# Tuning a minibinder against a DUF3846 protein

The target is a DUF3846 domain-containing protein from Oscillospiraceae, possibly one domain of a longer chain. Its site combines strands, short helices and loops, with hydrophobic patches bordered by acidic residues.

Target sequence: MAERINVLFIAPKQPPCVRQIVNDLRSKQELVEGRIEIVRPFDNSIVAVCNDEGLINGMPFNRELNDGTFIFGPMFLCKERLGEDGYQLDGLNETELVRYQKRFEKPEVLVNWGGHYMALPMALFSEDLGPDL

Starting minibinder, 77 residues: MSEKFKKAEERNKYLENLEYMESIDIKLDYSDPRHREIAEAIVKSYERFSGEKVTDPEAFISKYGLTVYVIAKYKFQ

Here is the predicted structure of the unmutated complex.
Amino acid sequence: MAERINVLFIAPKQPPCVRQIVNDLRSKQELVEGRIEIVRPFDNSIVAVCNDEGLINGMPFNRELNDGTFIFGPMFLCKERLGEDGYQLDGLNETELVRYQKRFEKPEVLVNWGGHYMALPMALFSEDLGPDL
Amino acid sequence: MSEKFKKAEERNKYLENLEYMESIDIKLDYSDPRHREIAEAIVKSYERFSGEKVTDPEAFISKYGLTVYVIAKYKFQ
């Protein structure tokens, strides 16, 4: 029986929320709605798990990560550790959950300026997009 | 530019295949306080990934318009 872990779930246009999941491949695939891809955008052991074909499958834009990676579709954050049988994914502790809830608290929108893509806080465009978009 | 940003830049080339299903084009007006806030965010993002400092933000930001993607699809079949 696989253990349960806490991860930080981050979906397009939504603030993050903590999810408790069974620590197995199926549960992770269900969160990202498909096959997983691991991105390592931070200077620590925290990783982002996302859909490996989110852009191609037309999922909505989510966030830009610290390394400039653009995520389409849902993702979650967890911890990566080197175990006896290779790298393993594990849950976040309370301090890590609070830190990354703060980091991703504001939903983002994808923009292009002069051929350059970047993510900006969605709230900056509330007057252009309307209150119920 | 760090090696992490170079890898992200290479991945970002996929974005050239986006088709705009719904978007907003904004011409930034530096005399509008909200547009200045948007412009400052653009400059900060540019400085972060390029490693370059922008010394004249108003002139820099006036070069181009801004497209905001509300709904986009990947057009490559």

The binder initially meets the site with three helices and two strands, the second of which hydrogen-bonds to a target strand. All structures and binding outcomes here are computational predictions, not measurements.

Each step mutates the running best, beginning with the starting design. Target residues are always labelled as such, and all others belong to the binder.

## 1. Y20->I and R48->K

Y20, in helix 1, grazes target Y117, while R48, in helix 2, forms a salt bridge with target E64. The predicted affinity shows no real departure from the running best, so neither mutation is kept.

I20 has no lasting contact, and K48 only brushes target N66. The lost salt bridge may be dispensable, or offset by new packing from Y14 and L18.

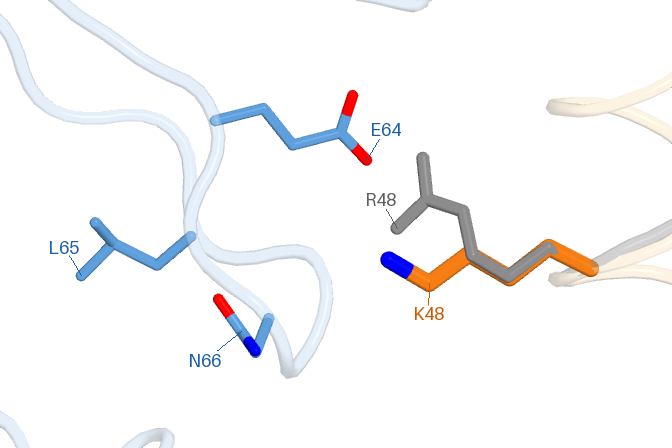
R48->K near target E64 and N66, with the old side chain gray, the new one orange and target residues blue. Dashes in these pictures mark polar contacts in a single prediction; the description keeps to bonds found in a majority of the models.

## 2. Y14->F and Y64->F

Y14, in helix 1, skims target L55, and Y64, in helix 3, rests against target W113 and G114. For this binder, the pair is predicted to be binding-neutral and is set aside.

The pose shifts: F14 settles against target L55, F70, F72 and Y117, while K4, A8 and R11 lose contacts. Gains and losses along helix 1 may cancel. F64 keeps the tyrosine's packing.

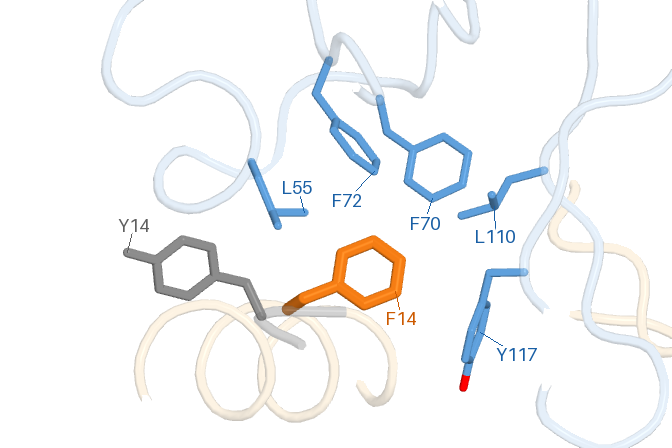
Y14->F with target L55, F70, F72 and Y117.

## 3. A41->Q and S45->E

Both positions lie in helix 2, where A41 lightly touches target L120 and L124, and S45 meets target M118. With these mutations, the modelled binder appears to bind just as tightly, and the running best stands.

Q41 reaches target L124. E45 still meets target M118 but brings a negative charge near target E64, a repulsion that may cancel the extra packing.

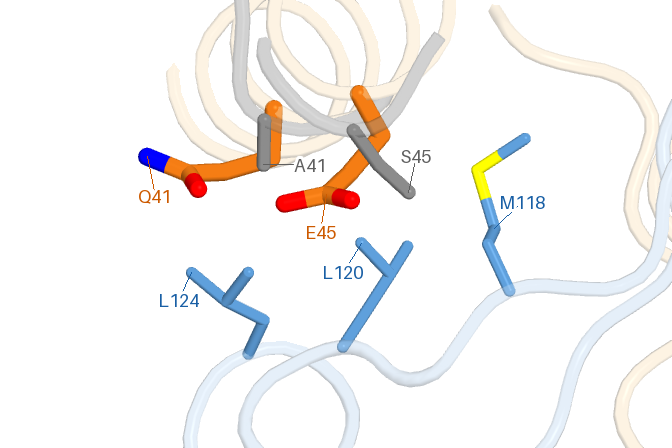
A41->Q and S45->E with target M118, L120 and L124.

## 4. L15->N and T67->I

L15, in helix 1, nestles against target F70, F72 and Y117. T67, in strand 2, shares a backbone hydrogen bond with target N112. Predicted affinity stays level, and the pair is dropped.

Polar N15 largely leaves the aromatic patch, but the pose shifts and Y14 moves onto it, perhaps compensating. I67 keeps the backbone bond, which needs no particular side chain.

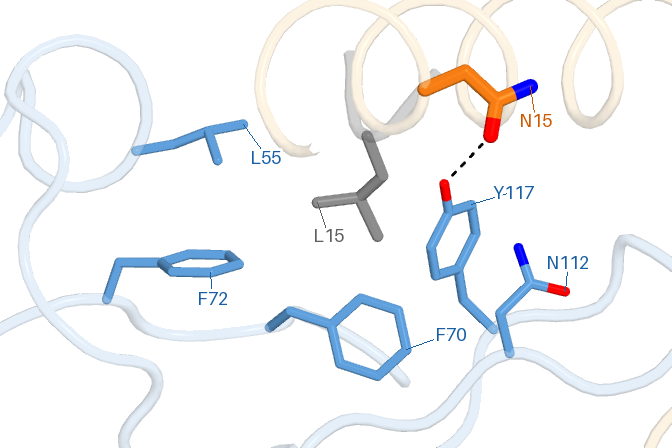
L15->N with target F70, F72 and Y117.

## 5. R34->F and I42->H

In helix 2, R34 forms salt bridges with target E127 and D128 and hydrogen-bonds to the backbone of target L124. I42 lies against target W113 and M118. Together, the mutations severely hinder predicted binding and are discarded.

No reliable complex emerges, so the new contacts are unknown. Phenylalanine offers the acidic edge no polar partner, and histidine brings polarity into a hydrophobic patch. Either could be responsible.

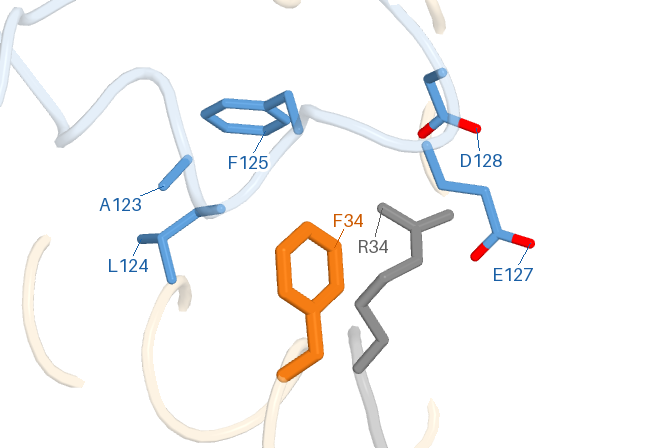
R34->F with target L124, E127 and D128.

## 6. Y14->D and Y64->F

Y14 has only a glancing contact with target L55, while Y64 leans on target W113 and G114. With this pair, the binder is expected to bind about as tightly, so nothing carries forward.

D14 stays marginal, F64 preserves the ring's contacts, and L18 gains packing. Taken with step 2, this suggests that position 14 is permissive and the hydroxyl of Y64 is unnecessary.

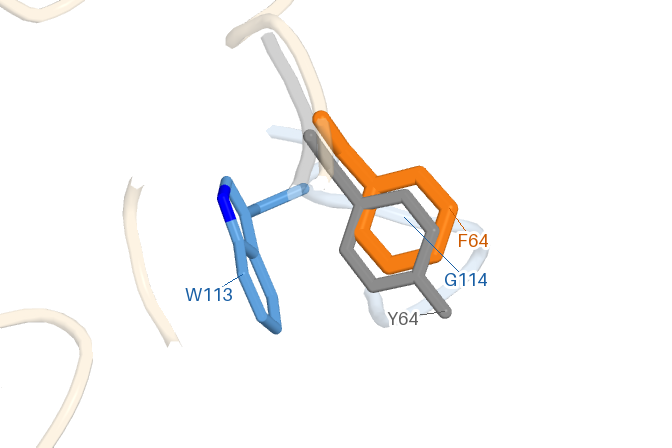
Y64->F with target W113 and G114.

## 7. F49->Y and Y69->F

F49, in helix 2, contacts target H116. Y69, in strand 2, pairs with the backbone of target L110 and lies against target N112 and Y117. The computed affinity matches the running best, which remains in place.

Y49 hydrogen-bonds to target E64, and F69 keeps its backbone pairing and packing. The new bond brings no evident net gain, possibly because it merely replaces bonds to water.

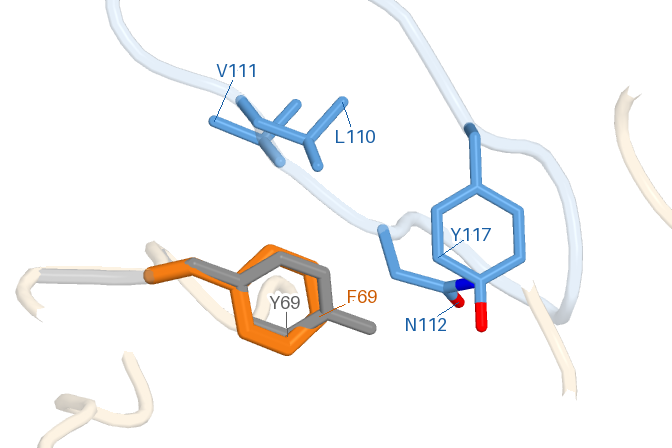
Y69->F with target L110, V111, N112 and Y117.

## 8. Y64->I and T67->I

Y64 covers target W113 and G114, and T67 pairs with the backbone of target N112. For this binder, the combination is predicted to hinder binding greatly, and it is rejected.

The variant has no dependable pose. Because T67->I is tolerated in step 4, suspicion falls on Y64->I. A branched side chain may not replace the flat ring that tyrosine and phenylalanine share, though the combination could also matter.

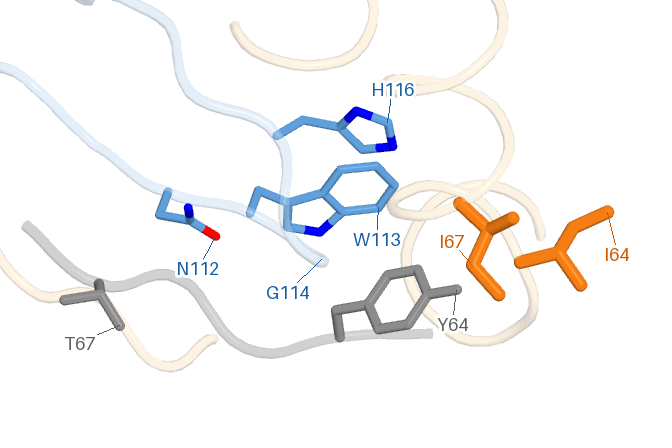
Y64->I and T67->I overlaid on the earlier design's pose, with target N112, W113 and G114.

## 9. I38->V and G65->A

I38, in helix 2, presses against target F125. G65, in the loop before strand 2, skirts target N112, W113 and G114. With these mutations, the modelled binder appears to bind far less tightly, and both are dropped.

Its placement is too uncertain to read contacts. Valine shortens a hydrophobic side chain, while alanine may crowd the loop or disfavor a turn that glycine permits.

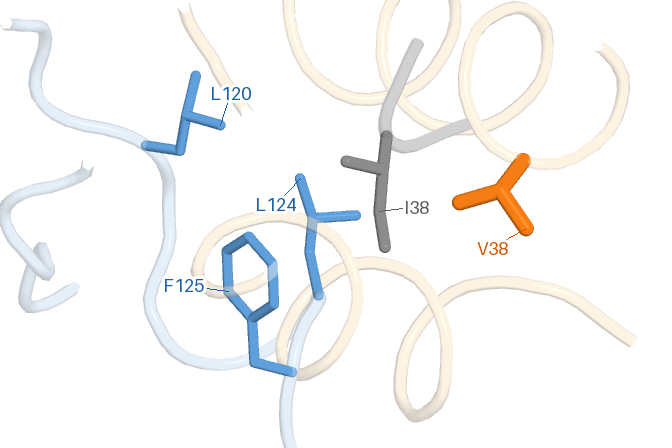
I38->V overlaid on the earlier design's pose, with target L120, L124 and F125.

## 10. L15->F and F49->L

L15 sits against target F70, F72 and Y117, and F49 against target H116. Predicted affinity is essentially unchanged, as is the running best.

F15 extends to target L55, while L49 only grazes target E64 and Y117. Elsewhere, Y20 gains contacts and Y74 loses them, so the interface seems to trade packing without improving it.

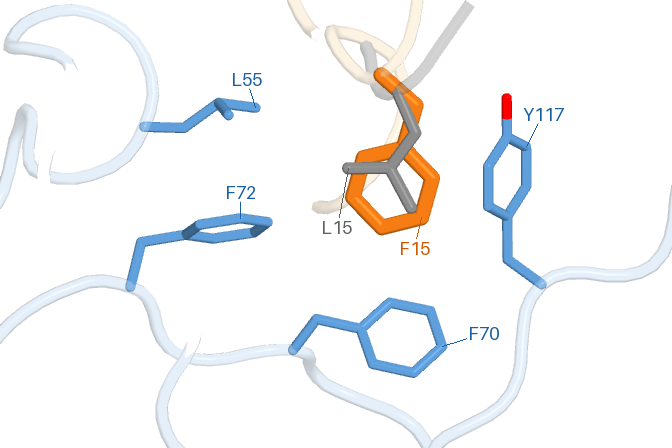
L15->F with target L55, F70, F72 and Y117.

## 11. I38->V and V68->I

I38 meets target F125, as does V68 in strand 2, which also touches target V109 and V111. For this binder, the pair hinders predicted binding and is not kept.

V38 touches target L124 and F125, and I68 additionally reaches target L129, while I26 loses target D128. These contacts do not readily explain the decline. Touching more residues need not mean fitting better.

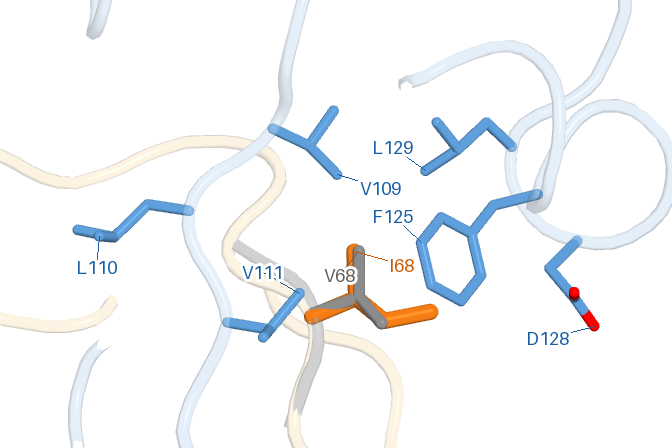
V68->I with target V109, V111, F125 and L129.

## 12. I38->V and I61->Y

I38 rests on target F125, and I61, in helix 3, brushes target W113. With these mutations, the binder is expected to bind less tightly, so the running best holds.

V38 again meets target L124 and F125, while Y61 finds no stable partner. Every variant carrying I38->V has declined, suggesting that isoleucine fills this spot better, although the mutation is never tested alone.

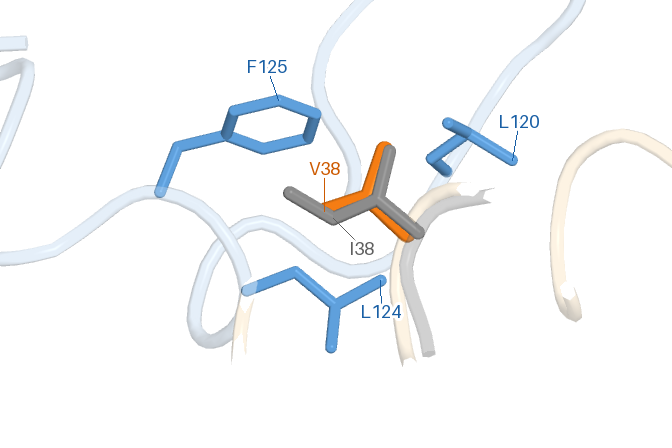
I38->V with target L120, L124 and F125.

## 13. F5->M and E37->D

F5, in helix 1, lies against target D67, and E37, in helix 2, against target L124. The predicted affinity does not depart from the running best, and neither mutation is retained.

M5 loses steady contact, and the shorter D37 scarcely reaches target L124. Both original contacts probably contribute little.

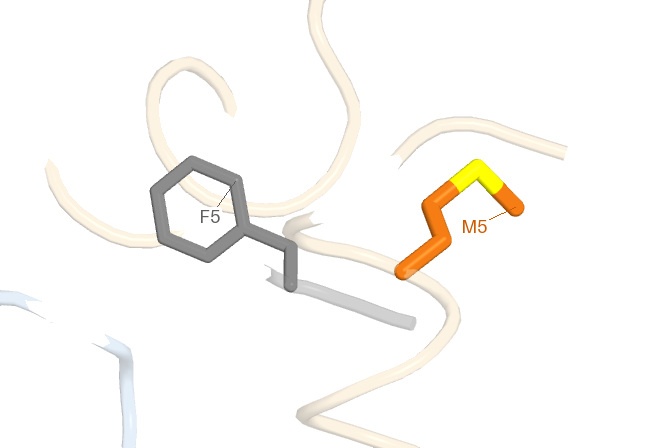
F5->M with the old binder overlaid on the new pose and no target residue close enough to draw.

## 14. E40->D and F49->R

In helix 2, E40 has no persistent target contact, while F49 touches target H116. For this binder, the pair is predicted to help binding. Both mutations enter the new running best.

R49 forms a salt bridge with target E64, hydrogen-bonds to the backbone of target G68 and lies against target F70. Its long, positively charged side chain can serve both the acid and the backbone, as tyrosine and leucine do not. D40 still makes no steady contact, so arginine is the likelier contributor, though it is not isolated.

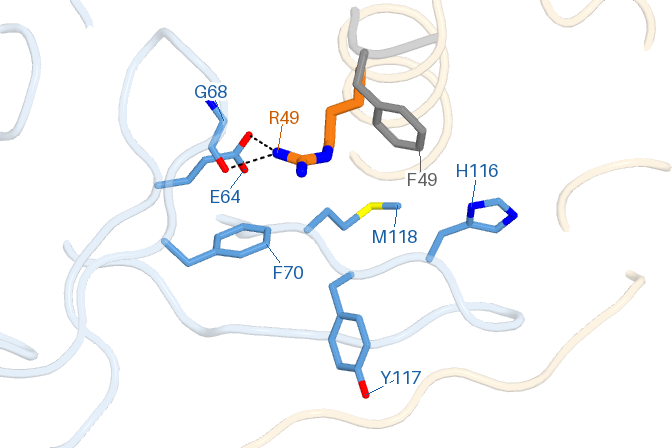
F49->R with target E64, G68, F70 and H116.

## 15. E37->D and F60->M

E37 touches target L124, and F60, in helix 3, touches target W113. With this pair, the modelled binder appears to bind just as tightly, so the step 14 design stays.

D37 again draws back, while M60 maintains the tryptophan contact. A flexible hydrophobic side chain seems an adequate substitute for this ring.

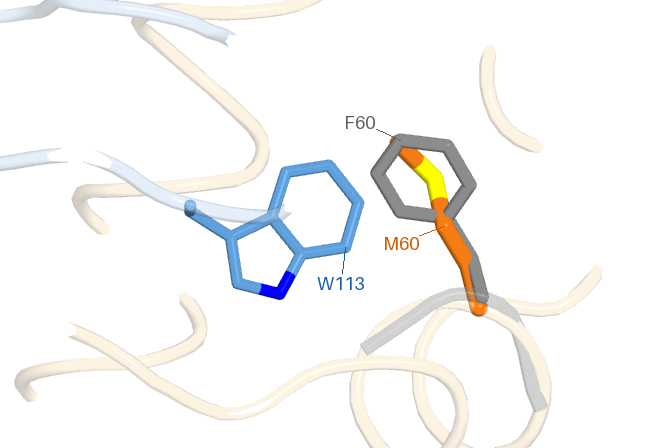
F60->M with target W113.

## 16. F5->L and R49->L

F5 rests against target D67 and G68, while R49 engages target E64, G68 and F70. Predicted affinity declines from the running best, and the mutations are discarded.

L5 moves to target H116, and K4 and A8 lose contacts. L49 merely skims target Y117, giving up the salt bridge and hydrogen bond. Since position 5 tolerates methionine in step 13, losing arginine is the more plausible cause.

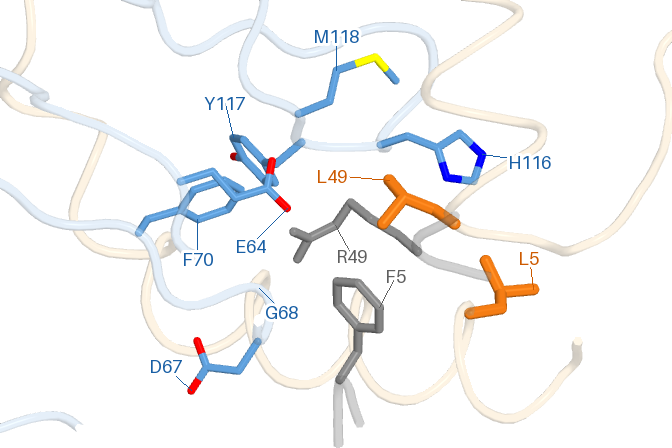
R49->L and F5->L with target E64, D67, G68, F70 and H116.

## 17. E37->A and V70->T

E37 contacts target L124, and V70, in strand 2, contacts target L129. For this binder, the mutations are binding-neutral in the prediction and are left behind.

A37 and T70 retain only faint contact with those leucines. Both positions appear peripheral in this pose.

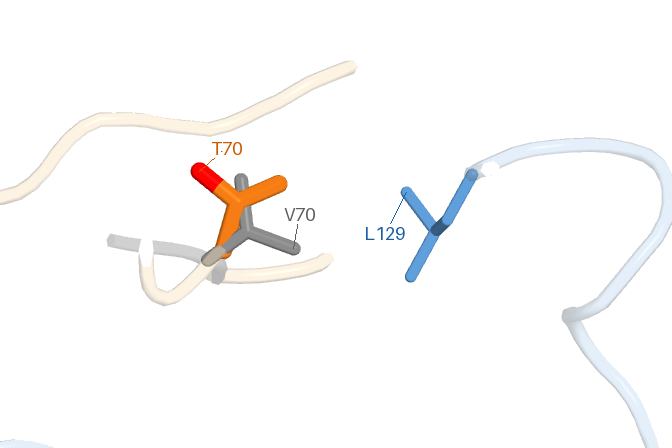
V70->T with target L129.

## 18. M21->F and Y69->K

M21, in strand 1, touches target F72. Y69 pairs with the backbone of target L110 and lies along target V111, N112 and Y117. With these mutations, the binder is predicted to bind more tightly, and both join the running best.

F21 spreads across target L55, G58 and F72. Strand 2 changes register: K69 now pairs with target N112, and I71 takes over at target L110. V70 gains target V109 and F125, while the backbone of G65 hydrogen-bonds to target W113. The wider ring contact, the realigned strand or both could explain the gain.

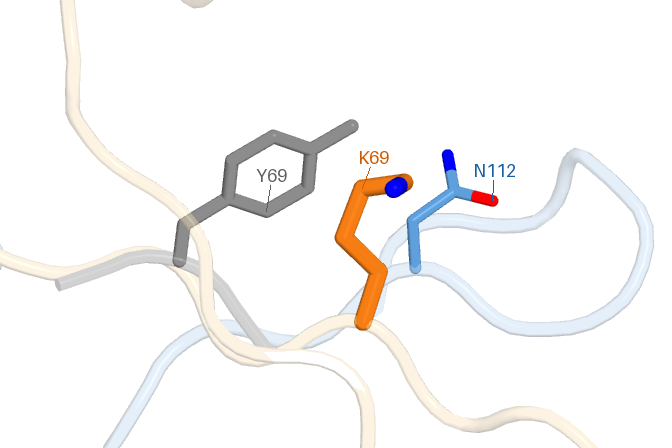
Y69->K with target N112, the old binder overlaid on the new pose.

## 19. F21->T and R34->N

F21 covers target L55, G58 and F72, and R34 forms salt bridges with target E127 and D128. Predicted affinity shows no departure from the running best, which is retained.

T21 loses steady contact, while Y20 picks up target Y117. N34 hydrogen-bonds to target D128 and the backbone of target L124, so a neutral polar residue seems sufficient here. Tolerating the loss of F21 hints that the strand change matters more in step 18, though compensation may mask a cost.

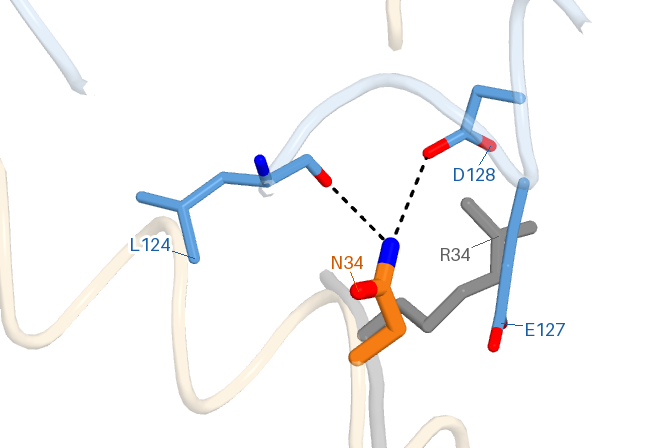
R34->N with target L124, E127 and D128.

## What this target wants

The best design overall comes from step 18 and carries M21->F, E40->D, F49->R and Y69->K. Its interface is confidently modelled, and its predicted binding is far better than the start's.

Final sequence: MSEKFKKAEERNKYLENLEYFESIDIKLDYSDPRHREIADAIVKSYERRSGEKVTDPEAFISKYGLTVKVIAKYKFQ

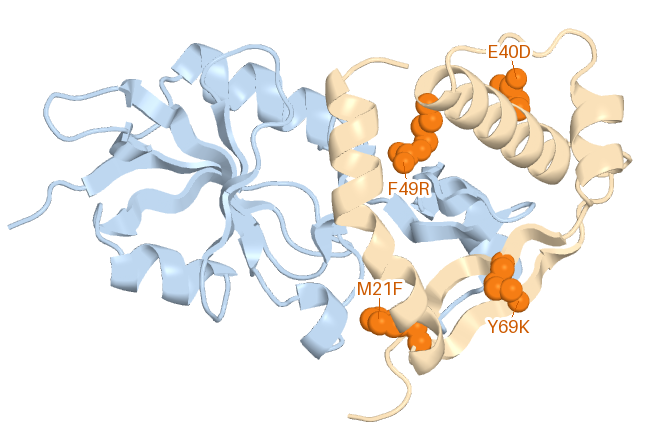
The final complex, with the target pale blue, the binder pale orange and side chains that differ from the start shown as orange spheres.

The predictions favor a hydrophobic center around target W113, M118 and F125. Isoleucine suits position 38 and is the safer choice at 42. Position 64 appears to need an aromatic ring, whereas 60 accepts methionine. Beside this center, the favored strand pairing places K69 against target N112 and I71 against target L110, with V70 packed between them and glycine retained at 65.

At the acidic margins, the predictions favor arginine at 49, reaching target E64 and the backbone of target G68, and a hydrogen-bond donor such as arginine or asparagine at 34. L15, L18 and F21 cover the patch around target L55, F70, F72 and Y117, but individual contacts there seem replaceable. Positions 5, 14 and 37 are also forgiving.

The changes to avoid are I38->V and R49->L, along with the pairs that leave no reliable pose: R34->F with I42->H, Y64->I with T67->I, and G65->A with I38->V. Since every mutation is tested with a partner, these preferences for individual positions remain inferences.